Side-chain changes in a minibinder for a Pseudoalteromonas LprI-domain protein

The target is a lysozyme inhibitor LprI N-terminal domain-containing protein from Pseudoalteromonas, possibly one domain of it. The site consists of helical surfaces and a loop, mixing hydrophobic and charged side chains.

Target sequence: MLNLITNKTKTTLILFLGFTSFVSHAQFNDGCDKEKTTNLSYLRCLDNKIVLEKRTADTWITKIQLDLEKKQNETGNLQLLRVFKRSEQDFEKFIEDNCRWRYLNRLPDTIAAAIAYKRCELLSIQKHIELLQLQ

Starting binder, with 66 residues in three helices: MEKFRKAQKENVAKLTPEEKEYSVDLIEKLMRQVERAAAATGDGEALRAAEAMLRFELYMIKEQMA

Predicted structure:
């Protein structure tokens, strides 16, 4: 019985080492090459990505709204659609608040402030899309 | 006057014309956001502080664009 416990311990250590090899650092990937462009060109690239990501988010929001309208027609319950619409409004306000302090934190460097704001905005929209896709 | 406002003035003087145009558009957007938030919430002091910083930055940029 003690020998079986010892053997299980060795097996557990092997599996643990295997799992640790998959750990990596999370990185923000904006798809814009900051190192190859001027700050202004980098900002314009971020702006373009933000427009595209907003379009993607709007597509998912519309899909969810249509699904909730169908459920409303089947059940007569208007509450869930209203709760969803409120959640989307609150998310937009959160992005504004969360990214504003990041802008102000970089002043007096106006261009660094703009970059910090746009990176925050882009990442926030990308995370929002991930949450919308859960539904 | 204040050390921070002197540093903002010096930073603005280093901006290219294109950087000034971009920054004006962004700052005006941020000021509209702050105005909407102040109308909707009771936390006016933090929003007024942000507005003051943004307004001074905008004034300095626009003065040099004329």
């Amino acid at each position: 019985m003690l020998n079986l416990i010892t053997n299980k311990t060795k097996t557990t250590l092997i599996l643990f080492l295997g799992f640790t090899s998959f750990v990596s650092h999370a990185q923000f990937n904006d798809g814009c090459d900051k190192e190859k462009t001027t700050n202004l060109s980098y900002l314009r690239c971020l702006d373009n990505k933000i427009v595209l990501e907003k379009r993607t988010a709007d597509t998912w929001i519309t899909k969810i709204q249509l699904d909730l309208e169908k459920k409303q027609n089947e059940t007569g319950n208007l509450q869930l659609l209203r709760v969803f619409k409120r959640s989307e409004q609150d998310f937009e306000k959160f992005i504004e608040d969360n990214c504003r302090w990041r802008y102000l934190n970089r002043l007096p460097d106006t261009i660094a402030a703009a970059i910090a704001y746009k990176r925050c905005e882009l990442l926030s929209i990308q995370k929002h899309i991930e949450l919308l896709q859960l539904q | 006057m204040e050390k921070f406002r002197k540093a903002q003035k010096e930073n603005v003087a280093k901006l290219t014309p294109e950087e000034k145009e971009y920054s004006v558009d962004l700052i005006e957007k941020l000021m509209r956001q702050v105005e909407r938030a102040a109308a909707a919430t009771g936390d006016g002091e933090a929003l007024r502080a942000a507005e003051a910083m943004l307004r001074f930055e905008l004034y300095m940029i626009k003065e040099q664009m004329a």

Every structure and binding outcome here is computed, not measured in an experiment. Each candidate makes one change to the best design so far, initially the starting binder.

Problem. Does arginine in place of the binder's Tyr22 tend to improve or spoil predicted binding?

Solution. It spoils it badly. On helix 2, tyrosine lies against the target's Leu40, Leu43, Arg44 and Asp47 and hydrogen-bonds to Asp47. With arginine, the binder cannot be placed reliably, suggesting that a flexible, charged chain cannot replace the ring's broad surface.

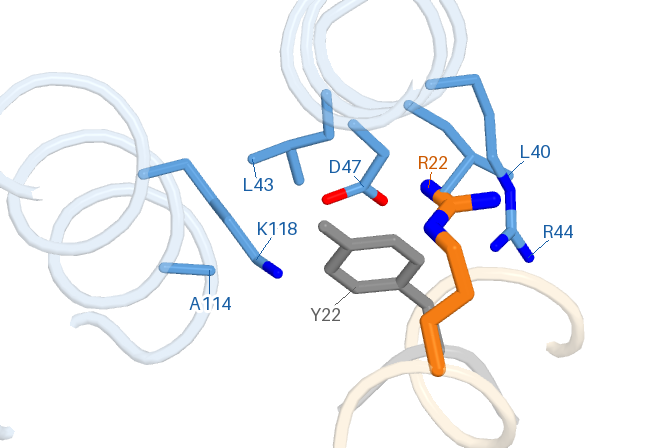
Arginine (orange) in place of binder Tyr22 (gray), overlaid on the earlier pose, with target Leu40, Leu43, Arg44 and Asp47 in blue. Throughout, dashed lines are the polar contacts of just the one model drawn; only those that persist from model to model count as bonds in the text.

Problem. If the binder acquires tyrosine in place of Glu57, which way does predicted binding move?

Solution. It stays about level. On helix 3, glutamate hydrogen-bonds to the target's Tyr103 and Thr110. Tyrosine instead rests on the target's Leu107 and Pro108, perhaps an even trade of polar contacts for hydrophobic ones. Glu57 stays.

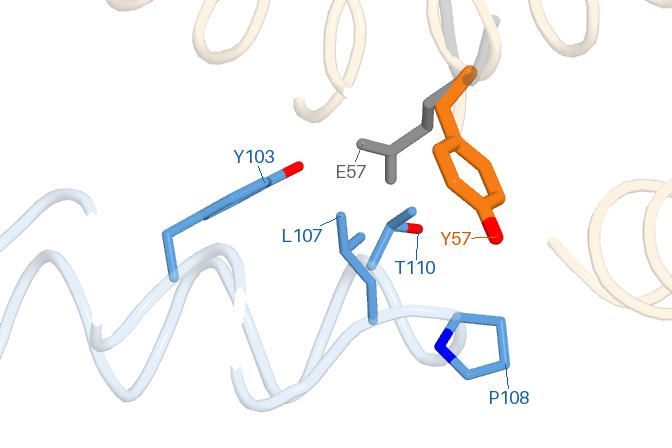
Tyrosine in place of binder Glu57, with target Tyr103, Leu107, Pro108 and Thr110.

Problem. Is asparagine in place of the binder's Lys29 expected to raise or lower binding?

Solution. Neither, most likely. This helix 2 lysine forms a salt bridge with the target's Glu121 but sits near its Lys54 and Lys118. Asparagine only grazes the target's Tyr117, so losing attraction and repulsion together may cancel out. Lys29 stays.

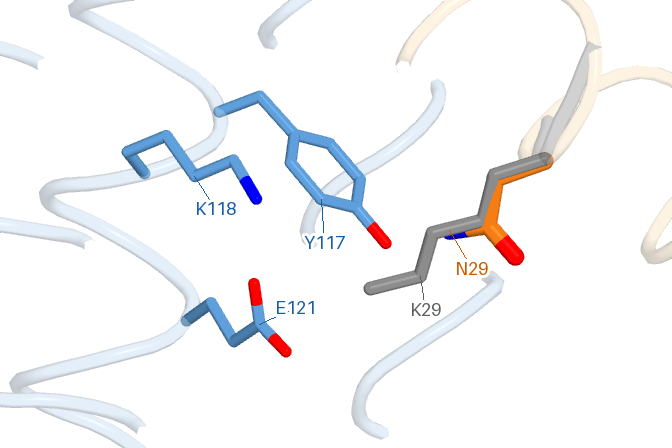
Asparagine in place of binder Lys29, with target Tyr117, Lys118 and Glu121.

Problem. Does methionine in place of the binder's Leu30 tend to improve or spoil modelled binding?

Solution. It improves it, and the change is carried forward. On helix 2, leucine contacts the target's Tyr103 and Tyr117. Methionine keeps both and reaches the target's Arg100 too. Its longer, unbranched chain may fit more easily against the two rings.

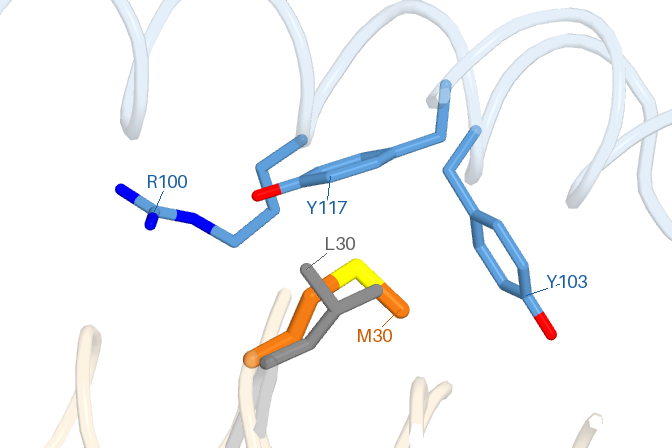
Methionine in place of binder Leu30, with target Arg100, Tyr103 and Tyr117.

Problem. If the best design so far acquires methionine in place of Ala7, where does predicted binding go?

Solution. Downward, so alanine stays. Both residues contact the target's Pro108 from helix 1, and the contacts alone do not explain the loss. There may be little room for a longer side chain.

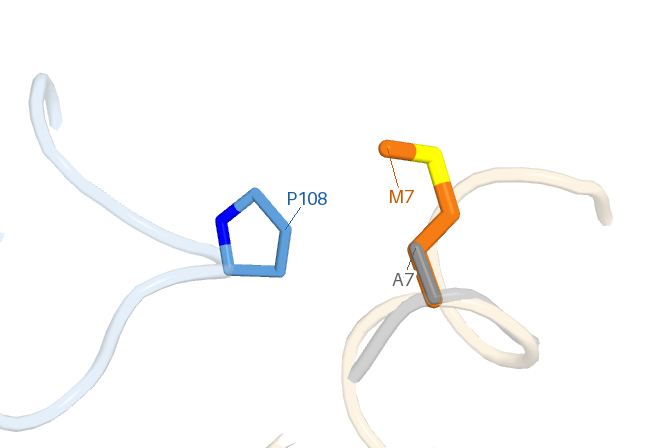
Methionine in place of binder Ala7, with target Pro108.

Problem. Is serine in place of the binder's Asn11 expected to raise or lower binding?

Solution. Lower it, most likely. From helix 1, asparagine fits against the target's Pro108 and Asp109 and hydrogen-bonds to its Pro108 backbone and Thr110 side chain. Serine bonds to the backbones of Pro108 and Thr110 but loses the packing and the side-chain bond, probably because it is too short. Asn11 stays.

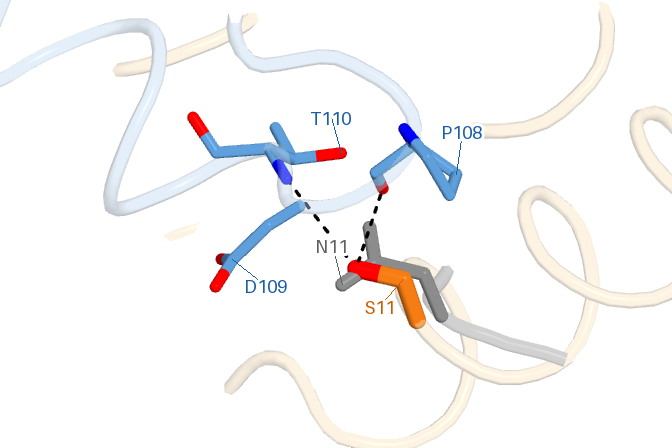
Serine in place of binder Asn11, with target Pro108, Asp109 and Thr110.

Problem. Does asparagine in place of the binder's Arg36 help or harm predicted binding?

Solution. It seems to do neither, and is not kept. On helix 2, arginine forms a salt bridge with the target's Glu96, while asparagine finds no lasting partner. The bridge apparently adds little, as is common where water competes for charges.

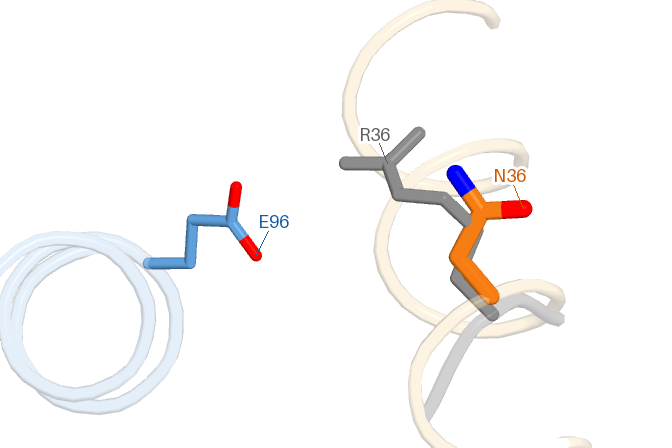
Asparagine in place of binder Arg36, with target Glu96.

Problem. Suppose the binder takes aspartate in place of Glu18. Which way does computed binding move?

Solution. Probably nowhere. Either acid touches the target's Leu40 from helix 2, so shortening the chain by one carbon seems to matter little. Glu18 stays.

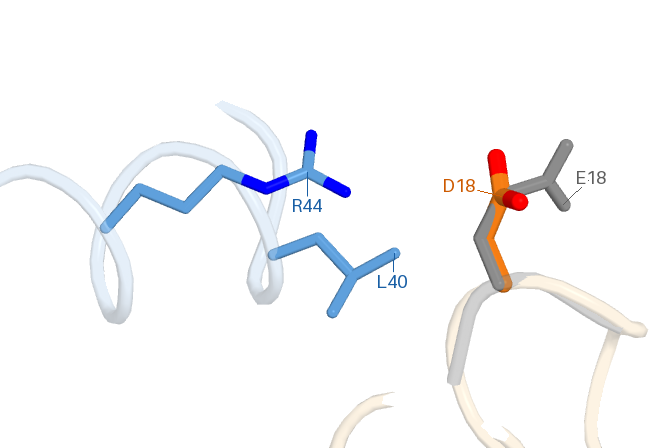
Aspartate in place of binder Glu18, with target Leu40 and Arg44.

Problem. Relative to the best design so far, is tryptophan in place of Glu19 expected to raise or lower binding?

Solution. Neither, so glutamate stays. It touches only the target's Ile111 from helix 2, whereas tryptophan also covers the target's Asn39, Leu40 and Leu43. However, binder Asn11 loses its contact with target Asp109 and its hydrogen bond to Thr110, which may offset the added surface.

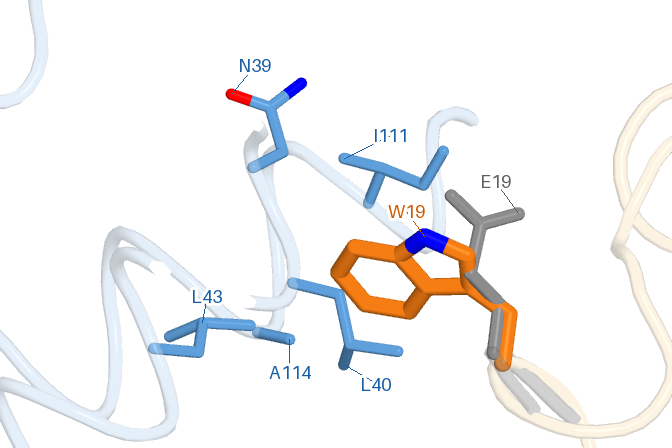
Tryptophan in place of binder Glu19, with target Asn39, Leu40, Leu43 and Ile111.

Problem. Does lysine in place of the binder's Tyr22 tend to improve or spoil predicted binding?

Solution. It spoils it severely. Tyrosine's fit against the target's Leu40, Leu43, Arg44 and Asp47 gives way to an uncertain binding arrangement. Lysine could in principle pair with Asp47, but charge seems a poor substitute for the ring.

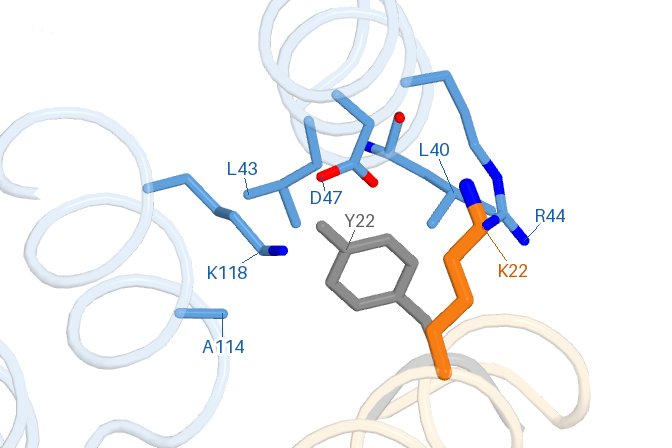
Lysine in place of binder Tyr22, overlaid on the earlier pose, with target Leu40, Leu43, Arg44 and Asp47.

Problem. If the binder acquires phenylalanine in place of Gln8, which way does predicted binding move?

Solution. Upward, and Phe8 joins Met30 in the best design so far. From helix 1, glutamine touches only the target's Pro108, while phenylalanine covers Leu107 as well. Binder Asn11 gains a hydrogen bond to the target's Thr110 backbone, though binder Phe4 loses contact with Leu107 and Pro108. An aromatic ring plausibly suits this hydrophobic stretch of loop better than an amide does.

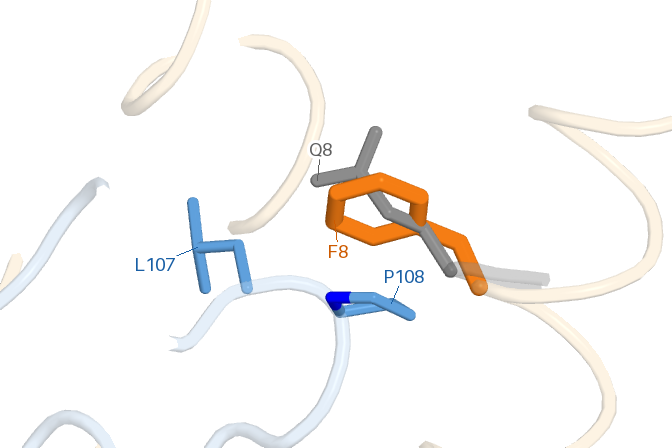
Phenylalanine in place of binder Gln8, with target Leu107 and Pro108.

Problem. With Phe8 now in the binder, is lysine in place of Tyr22 expected to raise or lower binding?

Solution. Lower it, by a wide margin. Without tyrosine against the target's Leu40, Leu43, Arg44 and Asp47, there is again no dependable model of the complex. Better loop packing apparently cannot make up for that loss.

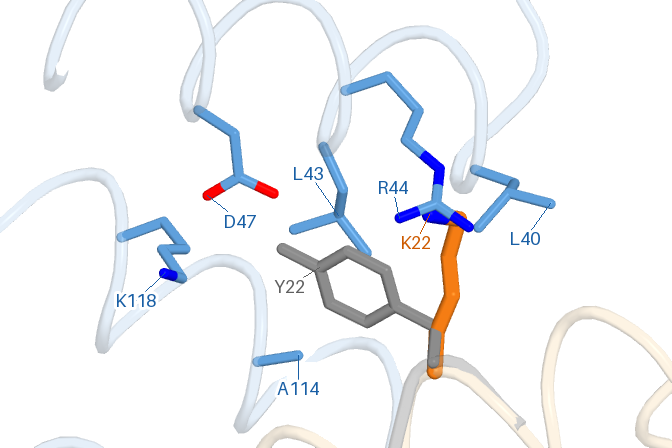
Lysine in place of binder Tyr22, overlaid on the earlier pose, with target Leu40, Leu43, Arg44 and Asp47.

Problem. Does phenylalanine in place of the binder's Glu57 improve or spoil modelled binding?

Solution. It seems to do neither, and is not kept. The ring retains glutamate's current contact with the target's Leu107 but cannot hydrogen-bond to Tyr103 or Thr110. Among other shifts, binder Phe4 returns to the target loop while binder Asn11 loses its bond to the Pro108 backbone there. Gains and losses may balance.

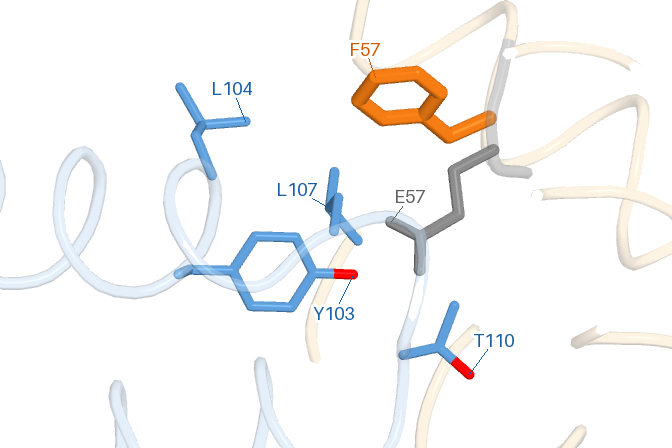
Phenylalanine in place of binder Glu57, with target Tyr103, Leu104, Leu107 and Thr110.

Problem. Suppose the binder takes glutamate in place of Val34. Where does predicted binding go?

Solution. It stays roughly flat, so valine remains. Both residues lie against the target's Arg100 from helix 2. Glutamate adds a salt bridge, binder Gln33 gains a hydrogen bond to that arginine, and binder Met30 recovers a contact with it that had lapsed. The cost of stripping water from the charges may cancel these gains.

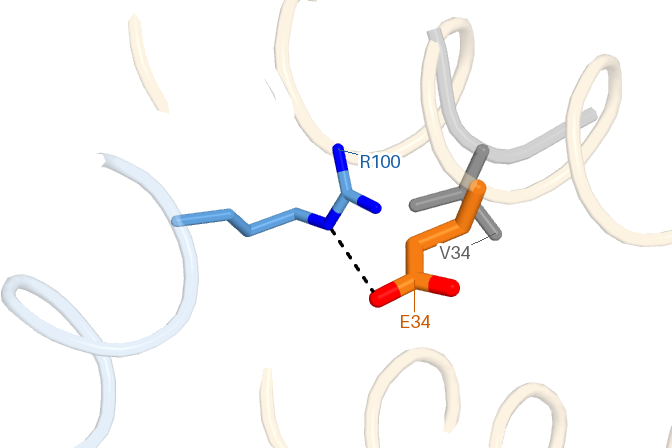
Glutamate in place of binder Val34, with target Arg100.

Problem. Is isoleucine in place of the binder's Ala7 expected to raise or lower binding?

Solution. Lower it, most likely. Isoleucine touches the target's Pro108 as alanine does, but binder Asn11 loses its contact with target Asp109 and both hydrogen bonds to Thr110. The added bulk may push helix 1 off the loop.

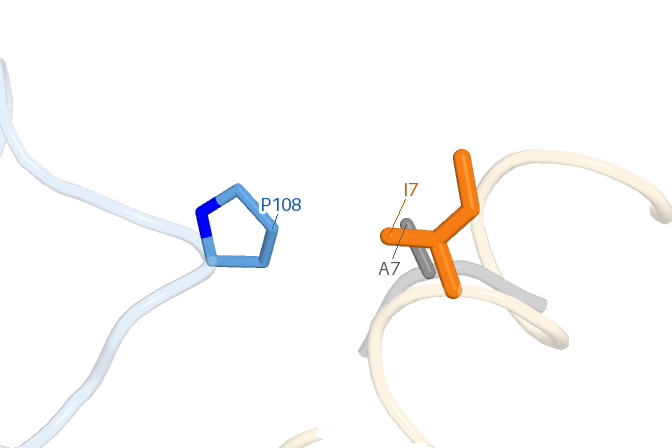
Isoleucine in place of binder Ala7, with target Pro108.

Problem. Does leucine in place of the binder's Glu57 help or harm computed binding?

Solution. Apparently neither, and Glu57 stays. Leucine keeps contact with the target's Leu107 but gives up the hydrogen bonds to its Tyr103 and Thr110. Binder Phe4 and Met30 gain contacts while binder Leu54 leaves the target's Tyr103 and Leu104, suggesting that the interface adjusts at little net cost.

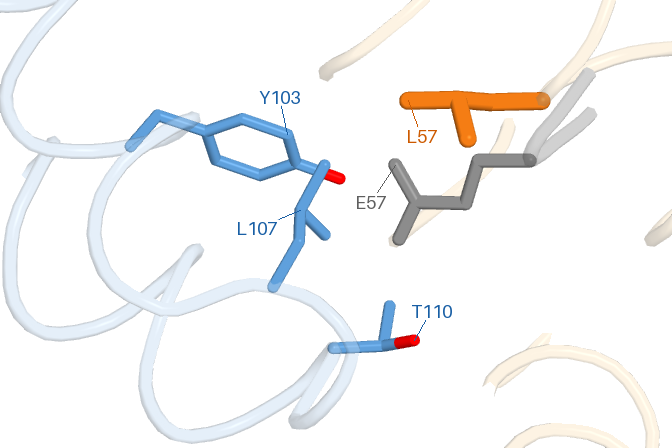
Leucine in place of binder Glu57, with target Tyr103, Leu107 and Thr110.

Problem. If the binder acquires phenylalanine in place of Ala7, which way does predicted binding move?

Solution. Downward. Alanine sits against the target's Pro108, but the ring only brushes it. Binder Asn11 also loses its bonds to the target's Pro108 and Thr110 backbones and its contact with Asp109. As with methionine and isoleucine, excess size is the likely cause.

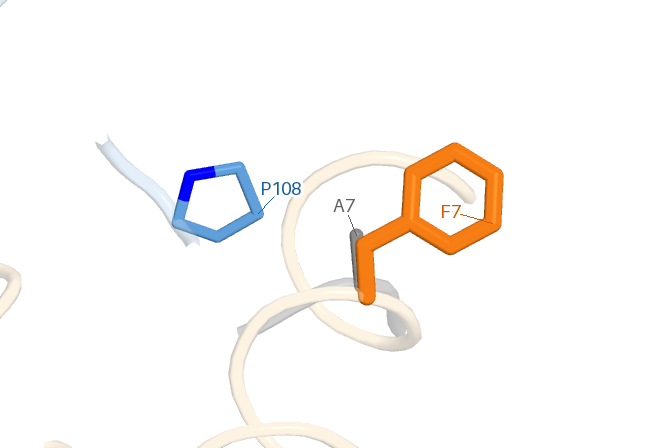
Phenylalanine in place of binder Ala7, with target Pro108.

Problem. Is phenylalanine in place of the binder's Leu26 expected to raise or lower binding?

Solution. Lower it, so leucine stays. On helix 2, phenylalanine keeps leucine's contacts with the target's Tyr103, Ala114 and Tyr117 and adds Lys118. At the target loop, binder Phe4 regains contact and Phe8 shifts from Leu107 to Thr110, but binder Asn11 and Leu15 each lose a contact with Thr110. The larger ring may alter how the whole binder sits.

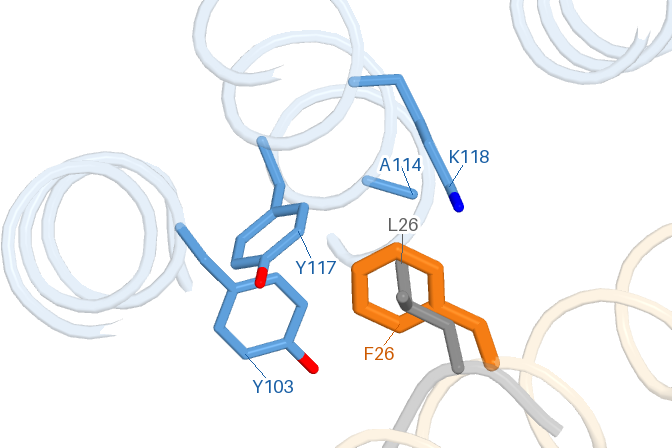
Phenylalanine in place of binder Leu26, with target Tyr103, Ala114, Tyr117 and Lys118.

The best design overall carries methionine in place of Leu30 and phenylalanine in place of Gln8. Its predicted binding is far better than that of the starting binder, and its interface is modelled with confidence.

Final sequence: MEKFRKAFKENVAKLTPEEKEYSVDLIEKMMRQVERAAAATGDGEALRAAEAMLRFELYMIKEQMA

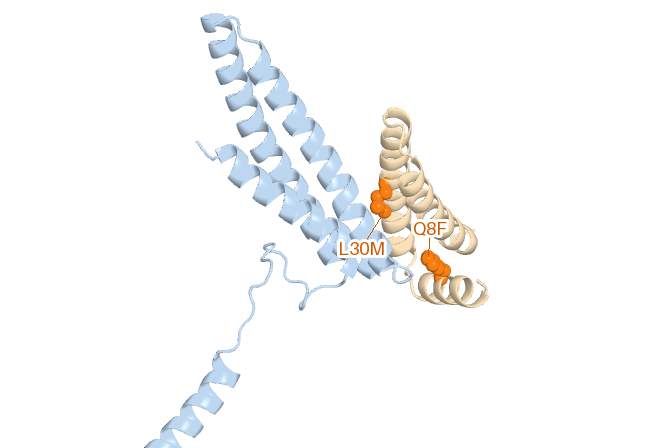
The final complex, with the target pale blue, the binder pale orange, and binder Phe8 and Met30 as orange spheres.

Against this target's helices, the predictions favor tyrosine at binder position 22, where its ring meets the target's Leu40 and Leu43 and it hydrogen-bonds to Asp47. They also favor leucine at 26 and methionine at 30, both facing the target's Tyr103 and Tyr117. Along the target loop from Leu107 to Thr110, they favor a small alanine at binder position 7, an aromatic phenylalanine at 8 and a hydrogen-bonding asparagine at 11.

The changes tried at binder positions 18, 19, 29, 34, 36 and 57 leave predicted binding about level, even when they add a salt bridge or more contact surface. The predictions weigh against bulk at 7, serine at 11, phenylalanine at 26 and, most strongly, lysine or arginine at 22.